The starting design is an 84-residue minibinder that sits against a bacterial RidA family protein through its fourth strand and first helix.

Target: MKIGYLFVAGLLIGSIGCSNKSGNAYVQDYDGERTYVNPSSASEAEGAPFSGAVEVGNTVYLSGMIGRNSDGQIPDTAEEEARLVLDQAKAALEELGMTMDDLVSVQVFCSDVAHYDAFNSVYRTYFKDIFPSRAFIGSGALLFDARFEVQSVAMRR

Starting design: MYFEKDFEYLNENEAVLIVRLYADDGELLSIATATITRNESGLNRTVVLVPQISDKGNFTYKEVKEIMKEVKEKFEKAREKARQ

Structure prediction before any mutation:
Amino acid sequence: MKIGYLFVAGLLIGSIGCSNKSGNAYVQDYDGERTYVNPSSASEAEGAPFSGAVEVGNTVYLSGMIGRNSDGQIPDTAEEEARLVLDQAKAALEELGMTMDDLVSVQVFCSDVAHYDAFNSVYRTYFKDIFPSRAFIGSGALLFDARFEVQSVAMRR
Amino acid sequence: MYFEKDFEYLNENEAVLIVRLYADDGELLSIATATITRNESGLNRTVVLVPQISDKGNFTYKEVKEIMKEVKEKFEKAREKARQ
Repeated sequence: MKIGYLFVAGLLIGSIGCSNKSGNAYVQDYDGERTYVNPSSASEAEGAPFSGAVEVGNTVYLSGMIGRNSDGQIPDTAEEEARLVLDQAKAALEELGMTMDDLVSVQVFCSDVAHYDAFNSVYRTYFKDIFPSRAFIGSGALLFDARFEVQSVAMRR
Repeated sequence: MYFEKDFEYLNENEAVLIVRLYADDGELLSIATATITRNESGLNRTVVLVPQISDKGNFTYKEVKEIMKEVKEKFEKAREKARQ
């Protein structure tokens, strides 16, 4: 398993503990004020320039996620890509003891707003209660030719 | 599952808590090493997990947070005792 890929693509929160290197921290905090999950330090020469998540009190800030399959490729359809990115968010929340219904804010960056209906048709199936606040934003090209990048904030109940 | 814990006070600025997670049959499932350091910026805590040794389970995030709390509590108690 390639360690660098595990920590870059949001999918990694769902597998946070599955391929830690010896000596790499799973969590780190300072005076209990905030907890970095899969932390990444600016002093390290390698690794993603972001942590997997940051928890402050009851609030969890998740890094942006993109819907790449296990081969690192974007699926052929917008619907399958939407499922992949939302499954990553769900898995990350479950690892932290939360669910998709704990989301309070969602930002969706899309390469083409024509994907709006496809994304929504999948998105609605991930919530059992009230939808969180959301923006759906046409961003232009995304990394890896992704159609969607999703960044979200959750709050423990 | 059950835990075995080993706490070591190193000095006024450092301690380590090692927590071993076992299945009920005695199989070692995982090891968490919590380090606490005290410096001019405050207390810094990290937890390192050994990669999953068994498919029977691992520490949960909640358990890791409890380990972080425990290493601080044990460090503070040991430091207070050492200053007496």

Binder L43, R45 and V47 form backbone hydrogen bonds along target Y26 to D31, and R45 makes a salt bridge with target D29. On the helix, Y61, V64 and M68 gather around target V27, while Y61 and K65 make polar contacts with target E55. All structures and binding effects here are computed, so experiments could show something different.

The first candidate is N44H, and predicted affinity stays about the same. On strand 4, the asparagine rests against target Y30, whereas the histidine meets V27 and hydrogen-bonds to D29. The pose shifts, trading backbone bonds to target D29 and D31 for bonds to N24 and Q28. The starting design remains the incumbent.

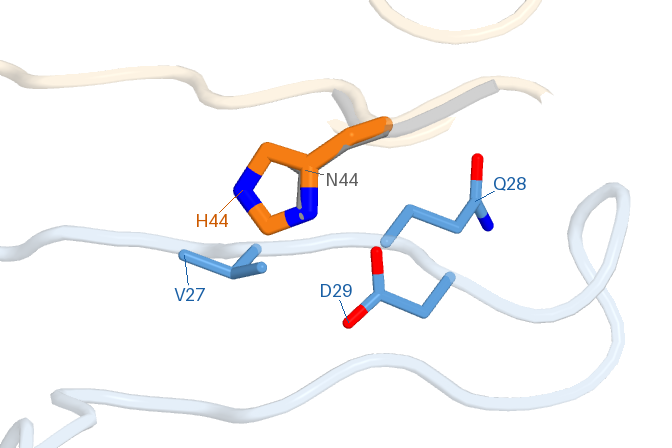
N44H near target V27, Q28 and D29 (blue), with the old side chain gray, the new one orange and the old binder overlaid on the new pose. Here and below, any dashes link polar atoms that lie close in one sampled model; some don't hold up in repeat predictions, and the text doesn't count them.

The L49E variant is predicted to engage the target more strongly than the incumbent. The leucine on strand 4 lies against target Y26, but the glutamate only grazes N24 and A25. The binder resettles, bringing L43 against target Y30 and R45 against target V27. The benefit may come from this repositioning or from a more polar side chain. L49E is carried forward.

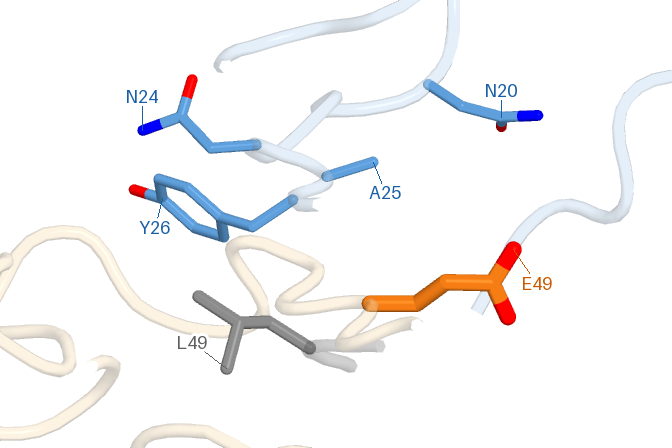
L49E with target N20, N24, A25 and Y26.

The binder is altered by Y61H, and its modelled grip is greatly loosened. The tyrosine reaches from the helix across target Y26, T35, E55, L96 and R156. Histidine hydrogen-bonds to E55 and R156 but loses Y26 and T35, suggesting that polar bonds cannot replace the larger ring's packing.

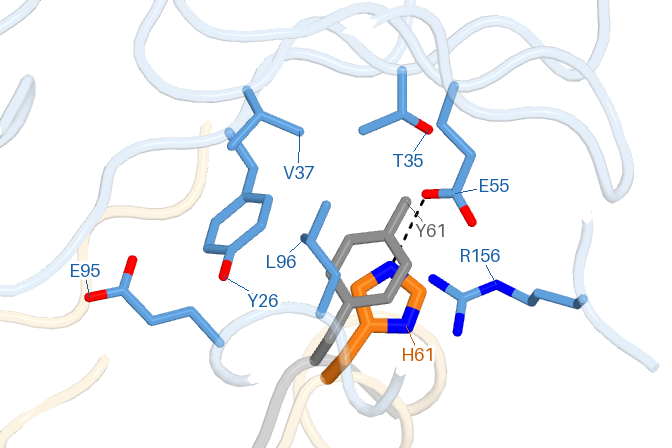
Y61H among target Y26, T35, E55, L96 and R156.

Predicted affinity for E49T is essentially unchanged. Threonine, like glutamate, only brushes target N24 and A25, so the earlier gain at this strand position probably does not depend on negative charge. The incumbent keeps E49.

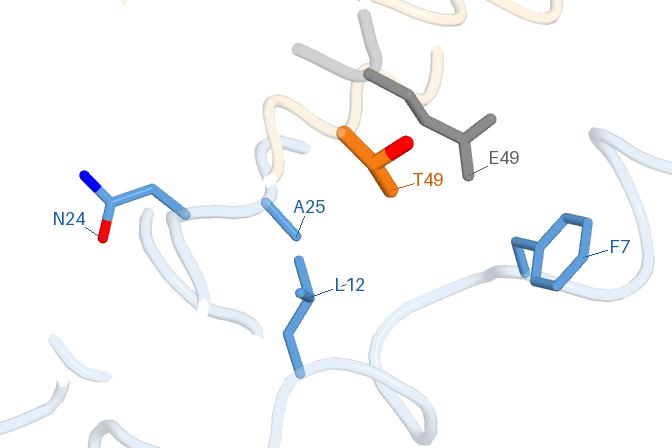
E49T with target F7, L12, N24 and A25.

The D55E variant is expected to bind about as strongly as the incumbent and is set aside. This loop aspartate hardly reaches target K21, and the longer glutamate finds no lasting partner, so little appears to be at stake.

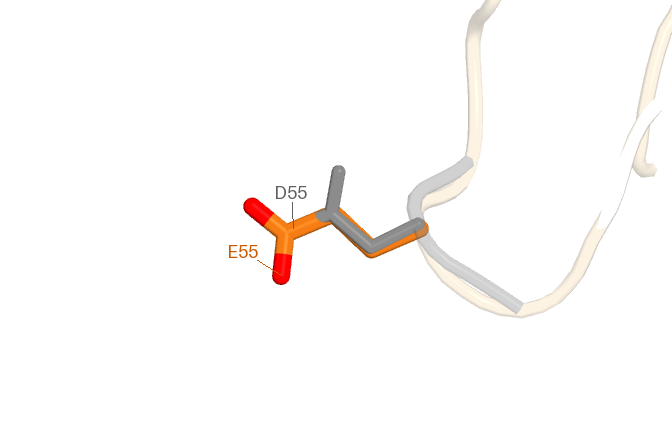
D55E with the old binder overlaid on the new pose and no target residue close enough to draw.

The mutation L43K leaves the computed grip much as it was. Both side chains lean from strand 4 onto target Y30, with lysine's hydrocarbon stem plausibly standing in for leucine. L43 stays.

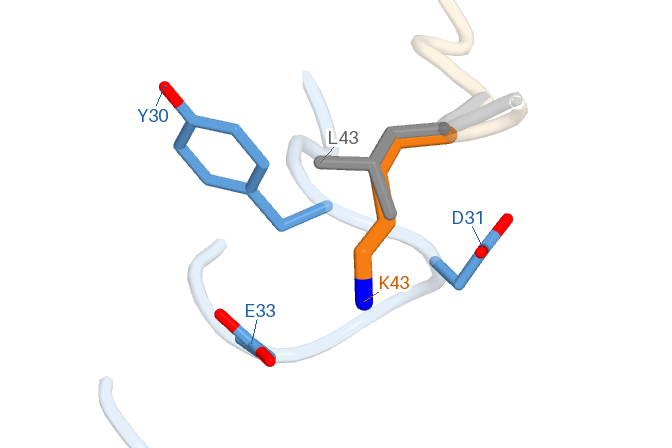
L43K near target Y30, D31 and E33, with the old binder overlaid.

With T46I, predicted affinity goes up. Either residue pairs its backbone with target Q28, so the contacts do not explain the gain. Isoleucine keeps the branched shape that suits a strand and adds nonpolar surface, which may help. This candidate becomes the incumbent.

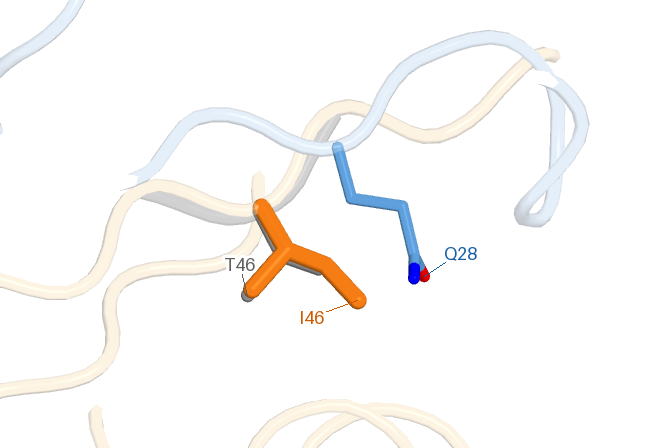
T46I beside target Q28, with the old binder overlaid.

The L10K variant engages the target about as strongly as the incumbent in the model. Neither residue on strand 1 makes a sustained target contact, which may be why the added charge matters little. The mutation is not kept.

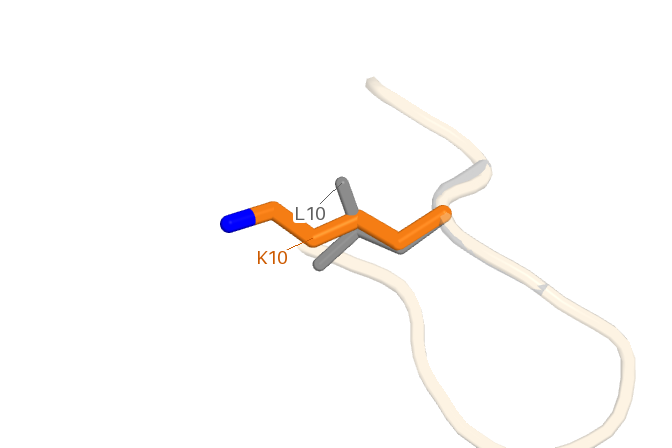
L10K with the old binder overlaid and no target residue within drawing range.

Introducing V48I loosens the predicted grip. Both residues on strand 4 pair with the backbone of target Y26 and rest against that residue. The contacts offer no explanation, though the extra carbon may fit poorly beside the ring.

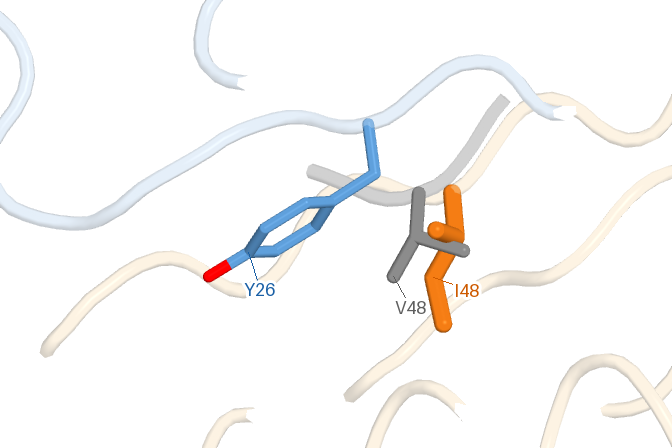
V48I beside target Y26.

Predicted affinity for M68R falls sharply. The methionine on the helix lies against target Y26 and Q28. Arginine keeps Q28 and hydrogen-bonds to T35 but leaves Y26, as do binder V48 and V50 in the shifted pose. A charged group probably disrupts the nonpolar cluster around that ring.

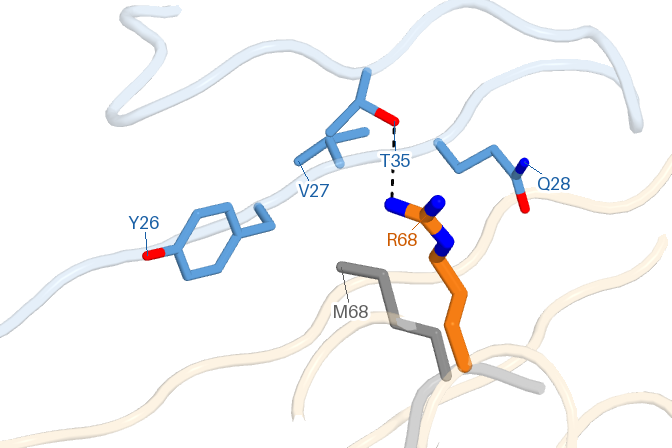
M68R among target Y26, V27, Q28 and T35.

The V47I variant is modelled to bind about as strongly as the incumbent. Either side chain sits against target V27, so this strand position seems to accept an enlargement that its neighbour at 48 does not. V47 is retained.

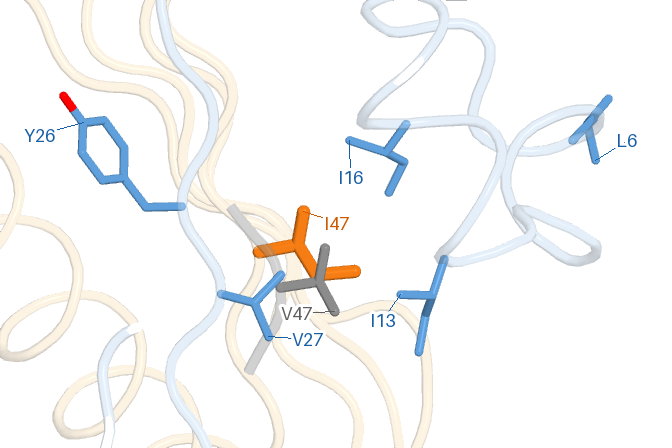
V47I with target L6, I13, I16, Y26 and V27.

The binder is altered by P51D, and its expected hold weakens. Proline, at the end of strand 4, lightly touches target S22 and G23, while aspartate skims S19 and K21. Binder K65 also loses its hydrogen bond to target T35. The cost may lie in losing proline's rigidity or in adding a charge.

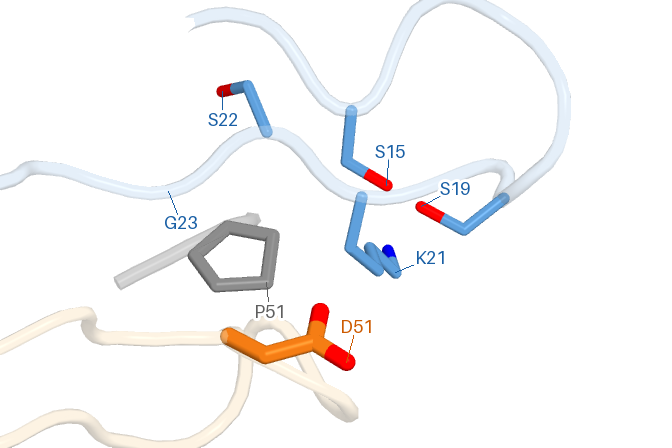
P51D near target S19, K21, S22 and G23.

For P51E, computed affinity also goes down. The pose shifts, and of proline's faint contacts glutamate keeps only target S22. A longer acid does not restore predicted binding, which fits either explanation without separating them.

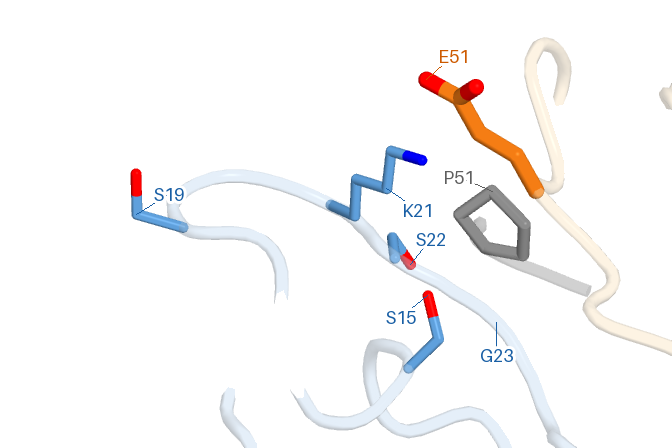
P51E near target S19, K21, S22 and G23.

The K65H variant is predicted to engage the target less strongly than the incumbent. Lysine extends from the helix to hydrogen-bond with target T35 and form a salt bridge with E55. Histidine, shorter and mostly neutral, merely rests on T35, so the lost polar interactions are the likely cause.

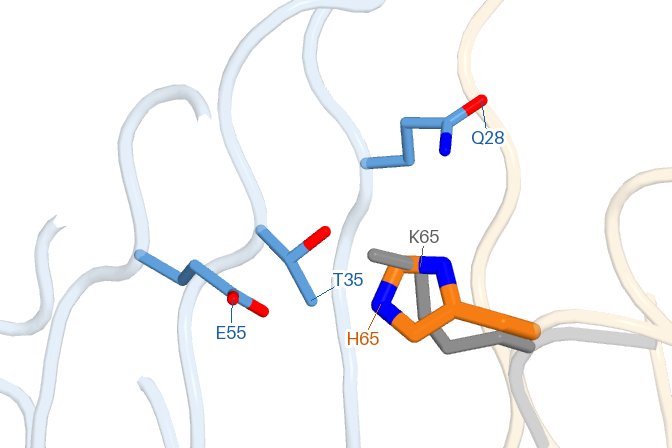
K65H with target Q28, T35 and E55.

The mutation V16F keeps the modelled grip about where it was. Valine on strand 2 has no regular target partner, whereas phenylalanine reaches target M1, and binder N44 gains a backbone bond to target D31. These additions bring no evident benefit, and V16 stays.

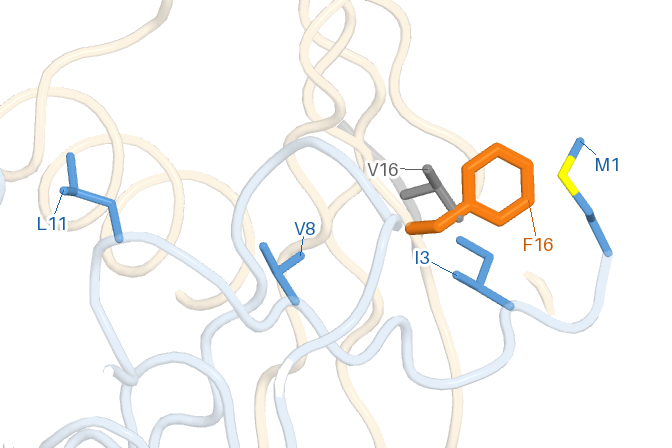
V16F with target M1, I3, V8 and L11.

Predicted affinity for T37E rises greatly. Neither residue on strand 3 holds a persistent target contact, so the effect appears indirect. The pose shifts, and binder N44 and K72 settle against target Y30, with K72 also bonding to its backbone. Meanwhile binder L43 leaves Y30, Y61 leaves target T35, and R45 loses its salt bridge to target D29. The new arrangement may account for the gain, although the contacts do not show why glutamate promotes it. T37E is carried forward.

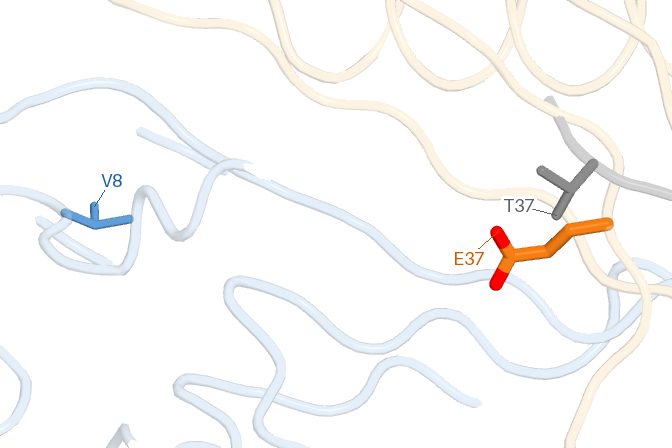
T37E with target V8.

The best design overall is T37E+T46I+L49E, which has a confidently modelled interface and is predicted to bind far better than the start.

Final design: MYFEKDFEYLNENEAVLIVRLYADDGELLSIATATIERNESGLNRIVVEVPQISDKGNFTYKEVKEIMKEVKEKFEKAREKARQ

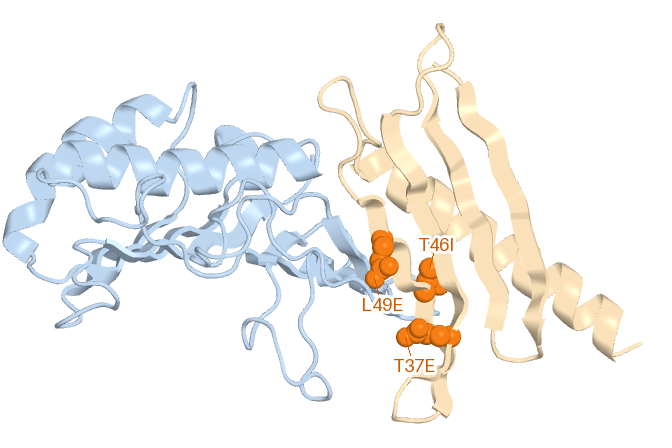
The final complex, with the target pale blue, the binder pale orange and the side chains changed by T37E+T46I+L49E as orange spheres.

The predictions favor a binder that pairs a strand with the target's backbone and covers the adjoining side chains with a helix. Binder I46, V48, V50 and the loop residue Q52 pair with target Q28, Y26, N24 and S22, respectively. Along that strand, isoleucine is preferred to threonine at 46, valine to isoleucine at 48, and proline to either acid at 51. Position 47 accepts valine or isoleucine, and 49 does well with polar glutamate or threonine.

On the helix, the favored side chains are a large aromatic at 61, a long positive residue at 65 to meet target E55, and nonpolar methionine at 68 beside target Y26. Glutamate is favored at 37, outside the interface, in a pose where binder N44, K72, F75 and E76 surround target Y30. The predictions argue most strongly against histidine at 61 and arginine at 68, both of which give up packing on target Y26 despite making new hydrogen bonds.